Mutations in an antibody Fv directed at a bacterial integron gene cassette protein

The site on this bacterial integron gene cassette protein posed a problem of mixed chemistry. It consisted mostly of β-strands, on which exposed hydrophobic side chains lay among acidic, basic and histidine residues. A binder had to cover the nonpolar surface while offering partners to the polar groups it shielded from water.

Target sequence: MAKLINSLHDWKSASFTQTLKNEISSLESGTVPLDKGISQGGYVDDSNLATTVLHVADDERAIHARVGIFFTEIVGSCGCGAEPMPQNAYCEILISIDKTSAEAEFEVIPD

Starting Fv: VH: QVQLVQSGAEVKKPGASVKVSCKASGYTNDDYPMHWVRQAPGQGLEWMGYILPYSGFAKYNEKFRGKATMTSDTSASTAYMELSSLRSDDTAVYYCARDDDEGDLFAYWGQGTTVTVSS VL: DIVMTQSPSTLSASVGDRVTITCKASQDILNALAWYQQKPGKAPKLLISDAKNLQSGVPSRFSGSGSGTEFTLTISSLQPDDFATYFCQQDFISPLTFGQGTKLEIK

Predicted starting complex, target first:
């Protein structure tokens, strides 16, 4: 379970948005479920993410951030062995940060 | 500080297309979404989608997929929305709107562009 | 899609009245709700963000309350400048959606 400790510490400060972007970019590969955001049947390359914070809300238990994430989808043609092609990809993800533990849950928002 | 200035009113015939511009002054279009919102005469507001100017990536409300095309020119600090295959029910005021740095959606609005589609 | 339902659709009131406009979301949107004022021929103006946060330059007679699924906009003492149409809008998830509007008319 990933933790967004720095983002939780910066909650309610002017730096929260930038801290969240930076912390997401630092997550281990595979932490964000970007495979649910692919559109061409390819594979996720999350080695170089870019994040846009679209909205932030909260309740007593958690911070909820809606973010847009740019990543790479590696697309092979129809399984016939053609050279993989990197494609720019984007999806919106809802991030829930537990205010007690800093544990983060990620959910791809359906198109 | 930030101002959004849209292109002037347009009168079009059915089947034509129109491209509305939204120029930002006092700010660049990178990293902040530029939204498009329509309002038919006497009606409420409908969100059409946003463009991320830096990347050029656009997310559309499904209702407008295929009708609207959003683009940007970051060197001109201008966002564009093109409507194709115009019909009379595309007659509306079209607004661009932009978030502020604090995540307040639609803190800044263009003055609106009236598009009239009549035969 | 999250449906935003405003009530009433039209409200007649006099200068000095306290008025309340209600907005109901079809699902929990936490505090992710904005209120806009729109006068004829003008762009909407953001009044309140995140359910309760009054925007700079907006008179203190405007206030927002609520969370989750039910929200209110209150004008404590109606002024002539306040006759307009009011919209709520959720910004929790895409597609972003507006209420149908409440037209506030002079009695």

All structures and binding outcomes here came from computation, not experiment. Binder residues carry H: for the heavy chain or L: for the light chain, target residues have no prefix, and numbering is sequential along each chain. Initially, the heavy chain's second loop (CDR-H2) lay against T52, L54, F70, Y90 and E92, while the light chain's third loop (CDR-L3) met H55, R66, E92, L94 and I109.

Round 1. L:A32I enlarged a CDR-L1 alanine that only grazed H55. The mutation improved predicted affinity and was carried forward. The isoleucine packed against A57, suggesting that its branched nonpolar side chain filled space a methyl group could not reach.

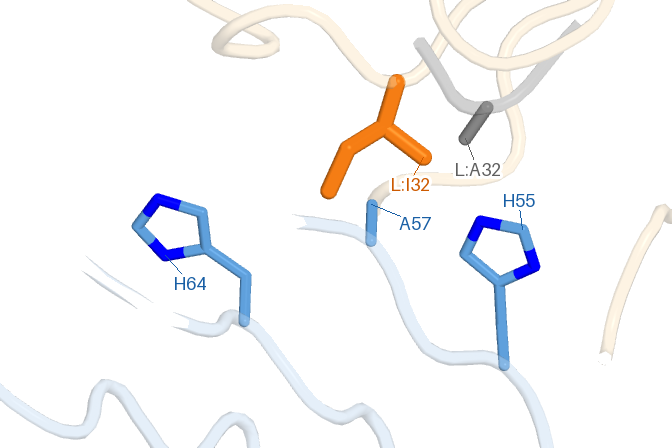
L:A32I beside H55, A57 and H64, with the old side chain gray, the new one orange and target residues blue. Here and below, any dashes link polar atoms that lie close in one sampled model; some don't hold up in repeat predictions, and the text doesn't count them.

Round 2. H:P33A, H:S55K and H:D100L were introduced together. The proline had rested on L54, the serine had brushed F70, and the aspartate had no lasting target contact. In predicted binding, the variant outperformed the best design so far, and all three mutations were kept. The alanine only skimmed L54, the lysine grazed N88, and the leucine found no steady partner. Elsewhere, H:Y54 gained packing on A50 and F70, and L:I32 on H55. The benefit may have been indirect, and could not be assigned to one mutation.

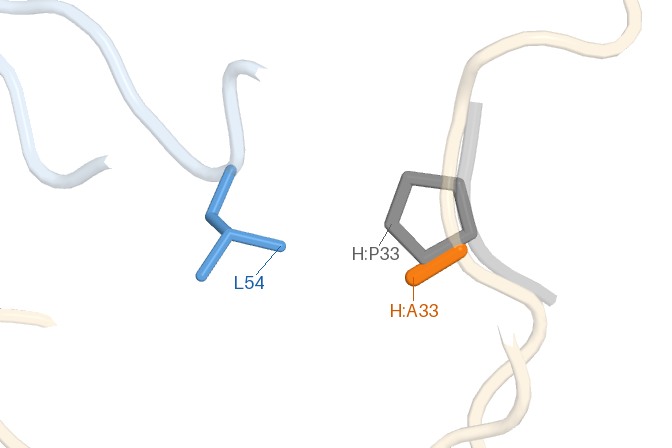
H:P33A beside target residue L54.

Round 3. L:S94T added a methyl group to a CDR-L3 serine that hydrogen-bonded to E92. The variant was predicted to be about as good a binder as the best design so far and was not adopted. Threonine kept the bond and also packed on E92, so the shared hydroxyl probably mattered more than the added bulk.

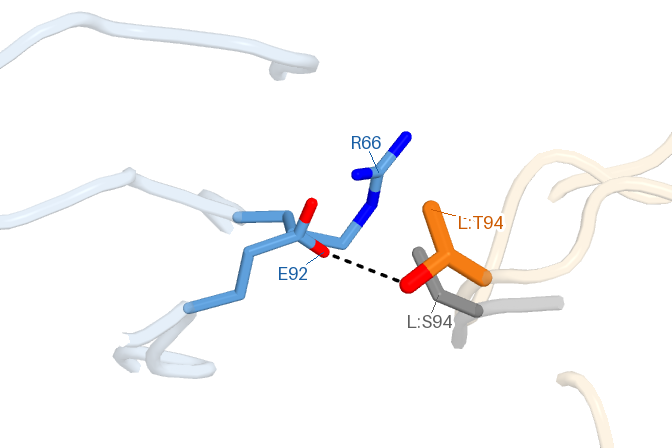
L:S94T with target residues R66 and E92.

Round 4. H:D31E, H:F57N and L:F92Y altered, respectively, a salt-bridge partner of K21, a ring lying on F70 and Y90, and a ring lying on L94. Together they compromised predicted affinity and were discarded. The glutamate and tyrosine preserved their predecessors' contacts, but the asparagine held only F70. H:Y54 also lost its packing, while H:K55 reached F70. Loss of aromatic cover over Y90 was a plausible cause, though it was not isolated.

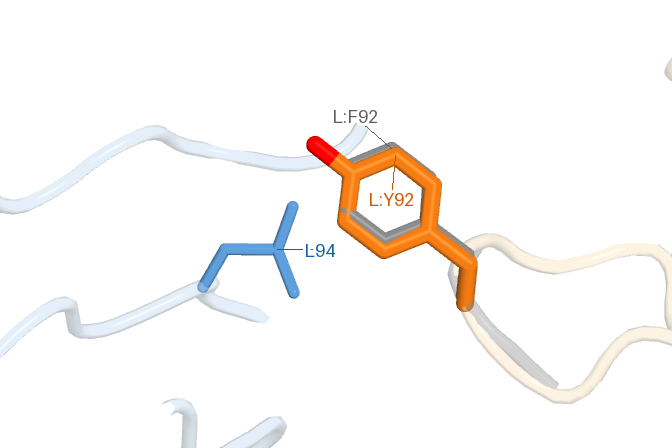
L:F92Y beside target residue L94.

Round 5. H:Y32F removed the hydroxyl from a CDR-H1 tyrosine in marginal contact with T17 and V53. Modelled binding paralleled that of the best design so far, which stayed in place. Phenylalanine still brushed V53, and the hydroxyl apparently contributed little.

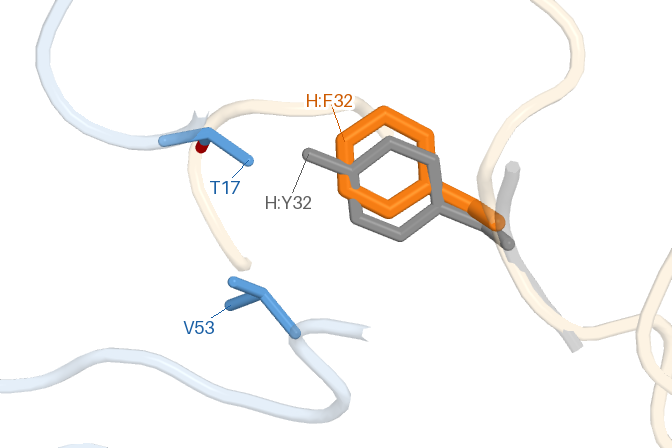
H:Y32F with target residues T17 and V53.

Round 6. H:Y32F was combined with H:Y50N and L:L96Q. H:Y50 had packed on L54 and E92 and hydrogen-bonded to Y90 and E92, whereas H:Y32 had only grazed T17 and V53, and L:L96 only R66. The variant was a far worse predicted binder than the best design so far and was dropped. Neither new heavy-chain residue held a steady contact, and the glutamine merely brushed R66. H:L52 lost T52 and L:S94 lost its bond to E92, although H:K59 gained a salt bridge there. Since H:Y32F alone had been neutral, removal of H:Y50 was the likeliest cause, with L:L96Q possibly contributing.

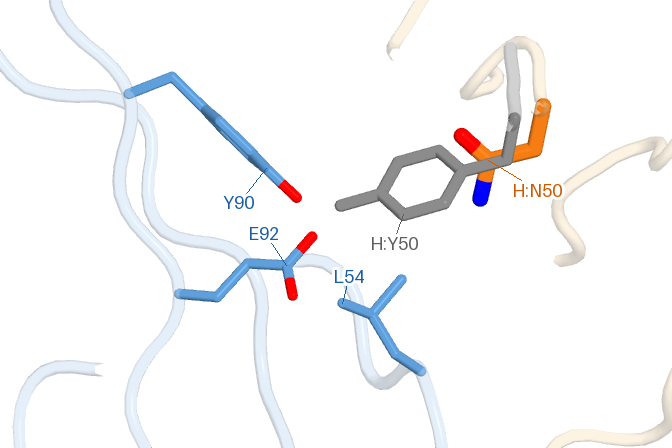
H:Y50N with target residues L54, Y90 and E92.

Round 7. H:G103N placed a side chain on a CDR-H3 glycine that lightly touched H55 and V56. Predicted affinity was conserved, and the mutation was not retained. The asparagine skimmed W11, H55 and V56, while H:E102 gained backbone hydrogen bonds to H55 and V56 and packing on V56. These contacts did not explain the absence of a gain.

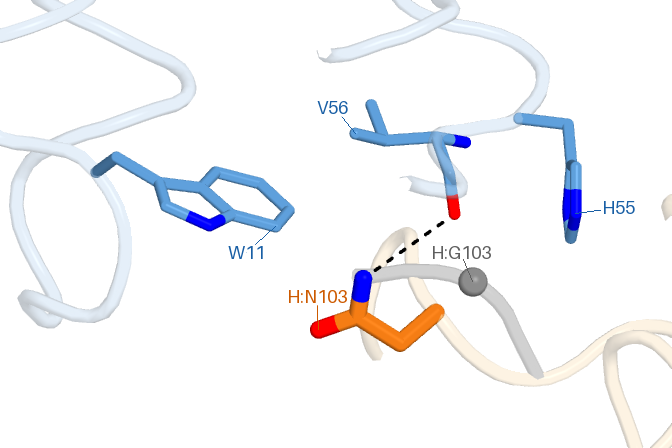
H:G103N with target residues W11, H55 and V56.

Round 8. L:D50L replaced a CDR-L2 aspartate that hydrogen-bonded to H55 and packed on A57. In computed binding, the variant underperformed the best design so far by a wide margin and was rejected. Leucine lay against A57, D58 and H64 but could not bond to H55. Although new polar contacts formed elsewhere, L:L30 lost H64 and L:N31 lost its bond to the D58 backbone. Extra nonpolar contact seemed a poor substitute for a polar partner to the histidine.

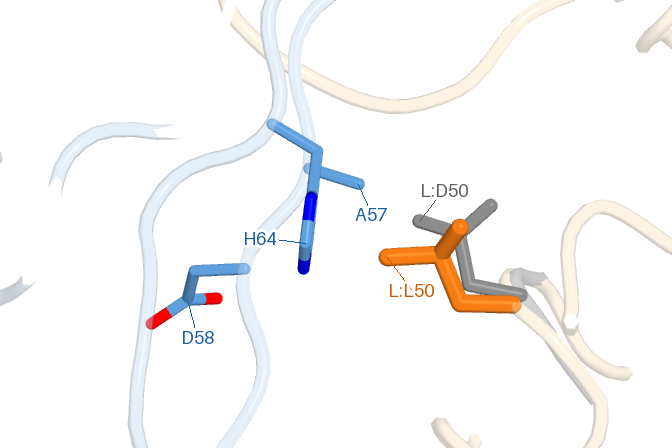
L:D50L with target residues A57, D58 and H64, the old binder superimposed on the new pose.

Round 9. H:Y50V, H:K59N and L:L30Y changed the tyrosine bonded to Y90 and E92, a lysine that lay on E92 and paired with D111, and a leucine resting on H64. The variant was predicted to be a far worse binder than the best design so far and was set aside. It could not be placed reliably on the target, so its contacts were unknown. Shortening two CDR-H2 side chains around E92 may have removed an anchor.

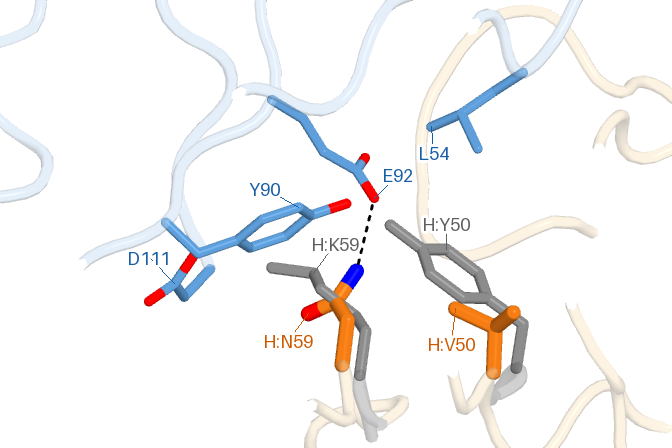
H:K59N and H:Y50V with target residues L54, Y90, E92 and D111.

Round 10. H:A107V, at a position without stable target contact, accompanied L:L30Y and L:F92Y, at positions packing on H64 and L94. The set left predicted affinity about unchanged and was not kept. Both tyrosines maintained that packing, and L:Y92 made a backbone hydrogen bond to R66. Gains by H:K55 and H:E102 may have offset packing lost by H:Y54.

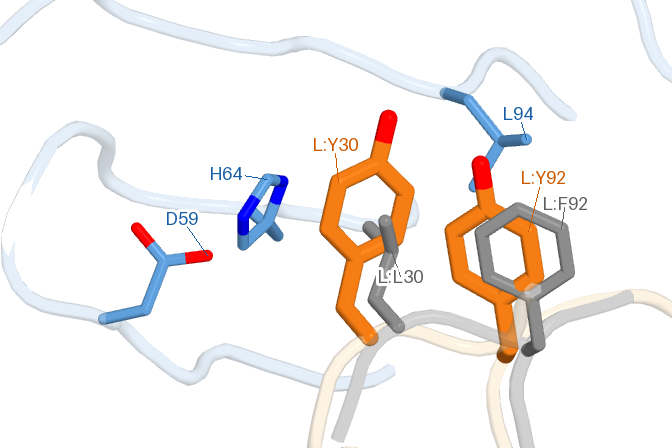
L:F92Y and L:L30Y with target residues D59, H64 and L94.

Round 11. L:N31Y, L:F92I and L:S94R replaced residues that had, respectively, bonded to the D58 backbone, covered L94 and bonded to E92. Predicted binding fell far below that of the best design so far, and the set was discarded. The tyrosine engaged H64 instead, and the isoleucine made a backbone bond to R66 but left L94. The arginine formed a salt bridge with E92 while approaching the like-charged R66. L:D91 also lost its bond to H55. Repulsion and lost contacts could both have contributed.

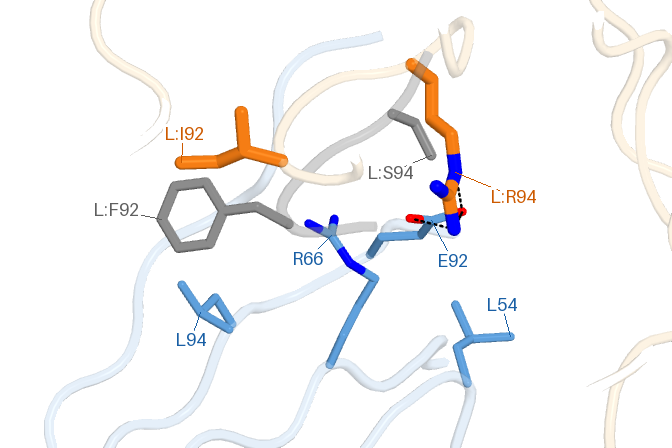
L:S94R and L:F92I with target residues L54, R66, E92 and L94.

Round 12. H:Y32L and L:D91R were combined with L:S94R. The tyrosine had been peripheral and the serine had bonded to E92, while L:D91 had hydrogen-bonded to H55 and formed a salt bridge with R66. The variant was a much poorer predicted binder than the best design so far and was rejected. No dependable binding geometry emerged. Placing two arginines near R66 while removing its acidic partner plausibly caused electrostatic repulsion.

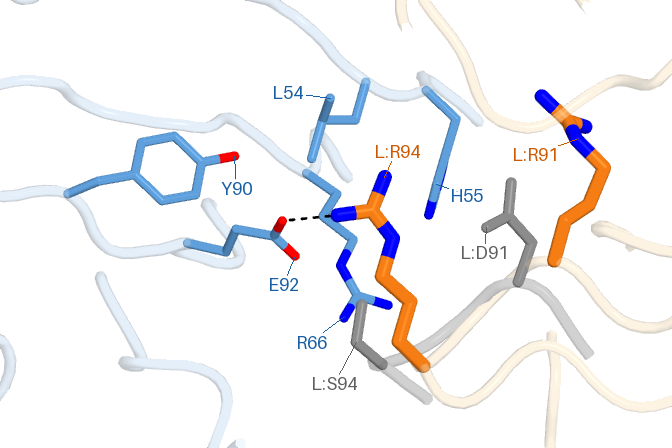
L:S94R and L:D91R with target residues L54, H55, R66, Y90 and E92.

Round 13. H:A33I enlarged the alanine from round 2, which scarcely reached L54. Computed affinity was conserved, so alanine stayed. Isoleucine packed on T52 and L54, and H:E102 gained a salt bridge with K21. Since proline had also packed here without evident advantage, contact from this position appeared dispensable.

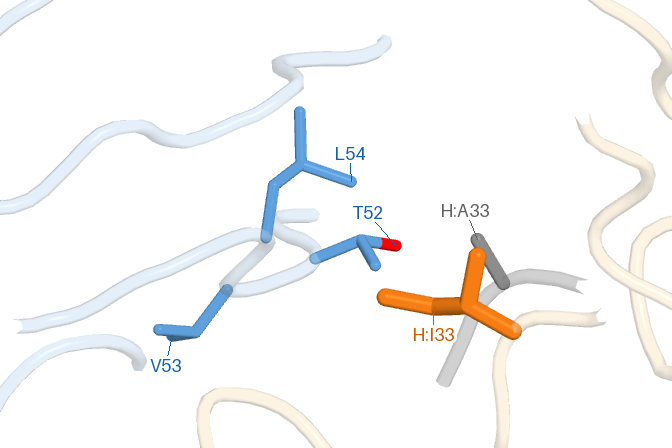
H:A33I with target residues T52, V53 and L54.

Round 14. L:L96W put a large ring in place of a CDR-L3 leucine that just reached R66. The variant greatly underperformed the best design so far in modelled binding and was dropped. Tryptophan only brushed R66 and E92, yet L:D50 and L:D91 both lost their hydrogen bonds to H55. L:D91 also lost its backbone bond to R66, and L:D50 came close to the like-charged D58. The added bulk probably displaced the neighboring polar network.

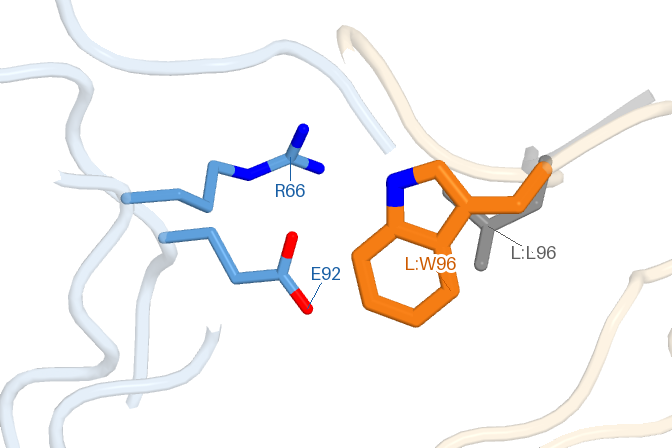
L:L96W with target residues R66 and E92.

Round 15. H:Y54W, H:G103A and L:F92R altered a tyrosine on A50 and F70, the glycine near H55 and V56, and the phenylalanine on L94. The variant was about as good a predicted binder as the best design so far and was not adopted. Tryptophan covered T52 and F70, alanine remained marginal, and arginine kept L94 while pairing with E107. L:I32 lost its packing on H55 and A57, perhaps cancelling the gains.

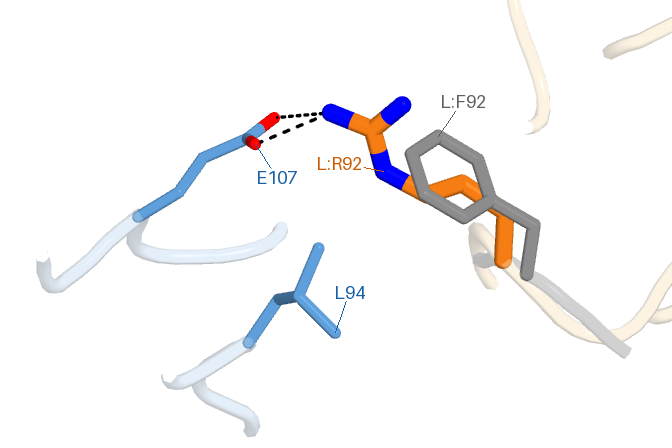
L:F92R with target residues L94 and E107.

Round 16. H:D31E, H:Y32V and L:F92Y changed the aspartate paired with K21, the tyrosine grazing T17 and V53, and the phenylalanine on L94. Together they improved predicted affinity and were carried forward. The K21 salt bridge and L94 packing persisted, while valine made no lasting contact. H:Y54 traded its packing for a hydrogen bond to T52, H:K55 settled on F70, and H:E102 paired with K21. Loop rearrangement may have produced the gain, though no mutation was isolated. Because H:D31E and L:F92Y had also appeared in round 4, H:F57N became the more likely cause of that earlier loss.

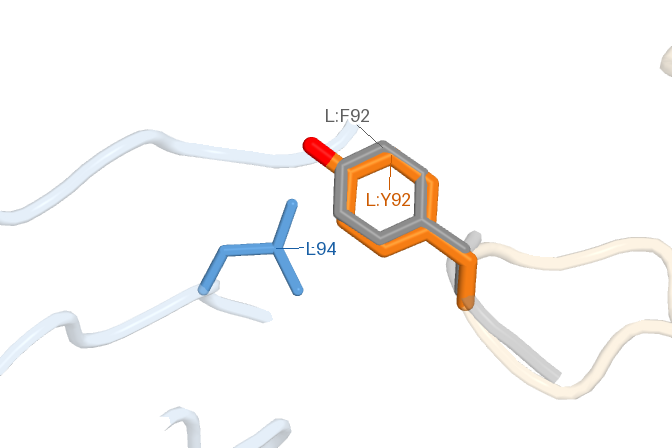
L:F92Y next to target residue L94.

Round 17. H:F106I and H:A107V changed CDR-H3 residues lacking steady target contacts, and L:L30Y changed the leucine on H64. Predicted binding paralleled that of the best design so far, and none was retained. The heavy-chain positions remained unengaged and tyrosine still lay on H64, although H:K59 lost its packing on E92. The largely preserved interface probably accounted for the result.

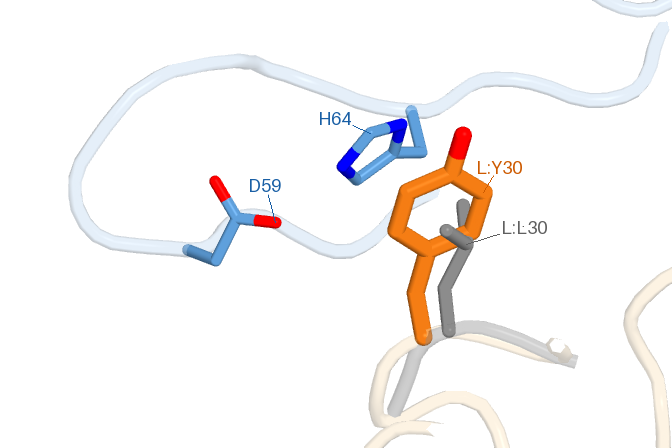
L:L30Y with target residues D59 and H64.

Round 18. L:S94R alone replaced the serine, which by now hydrogen-bonded to both R66 and E92. The variant was a worse predicted binder than the best design so far and was rejected. Arginine paired with E92 and packed on E92 and I109, but sat near R66, while contacts with V53, A57 and L94 were lost elsewhere. Given the tolerance of threonine, a small hydroxyl seemed better suited than a long cation to this spot between opposite charges.

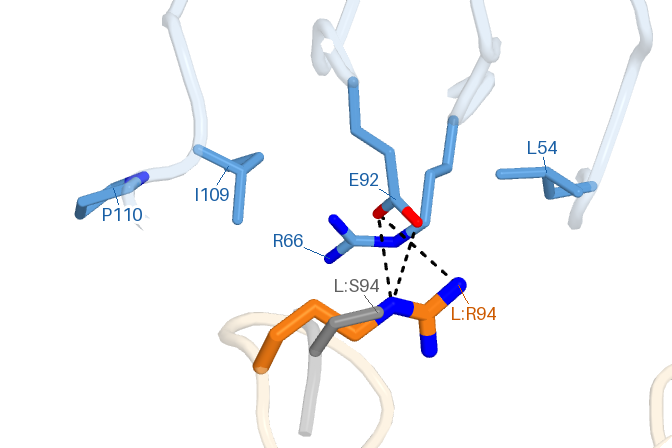
L:S94R with target residues L54, R66, E92, I109 and P110.

The best design overall came from round 16 and carried H:D31E, H:Y32V, H:P33A, H:S55K, H:D100L, L:A32I and L:F92Y. Its interface was modelled with confidence, and it was predicted to bind far better than the starting Fv.

Final Fv: VH: QVQLVQSGAEVKKPGASVKVSCKASGYTNDEVAMHWVRQAPGQGLEWMGYILPYKGFAKYNEKFRGKATMTSDTSASTAYMELSSLRSDDTAVYYCARDLDEGDLFAYWGQGTTVTVSS VL: DIVMTQSPSTLSASVGDRVTITCKASQDILNILAWYQQKPGKAPKLLISDAKNLQSGVPSRFSGSGSGTEFTLTISSLQPDDFATYFCQQDYISPLTFGQGTKLEIK

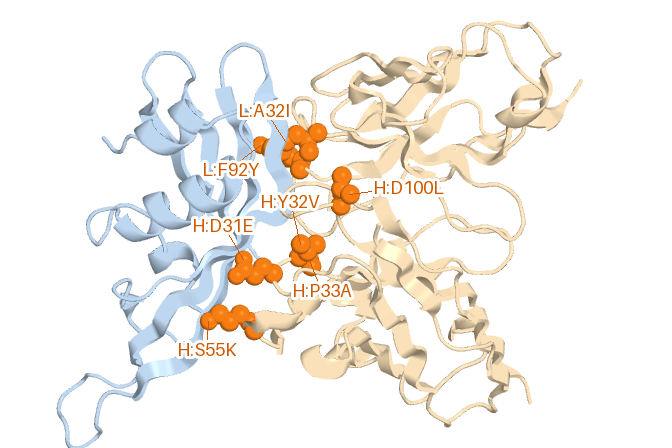
The final complex, with the target pale blue, the binder pale orange and side chains that differ from the start as orange spheres.

On the heavy chain, the predictions favored aromatic and aliphatic cover for the target's nonpolar patch. This meant H:L52 and H:F57 over F70 and Y90, and H:Y50 packing on L54 while bonding to Y90 and E92. Complementary charges completed this side, with H:K59 facing D111, and H:E31 and H:E102 facing K21.

On the light chain, they favored the acids L:D50 and L:D91 at H55, the latter also pairing with R66, and a small hydroxyl residue at L:94 between R66 and E92. Nonpolar packing surrounded this polar center, with L:I32 on H55 and A57, L:I93 on L94 and I109, and a side chain at L:92 able to reach L94. Positions H:32, H:33, H:103 and L:30 tolerated some variety.

The predictions disfavored leucine at L:50, tryptophan at L:96 and arginine at L:94, along with combinations that shrank H:Y50 or H:F57 or reversed the charge of L:D91. Overall, they favored added packing only where the hydrogen bonds around H55, R66 and E92 survived.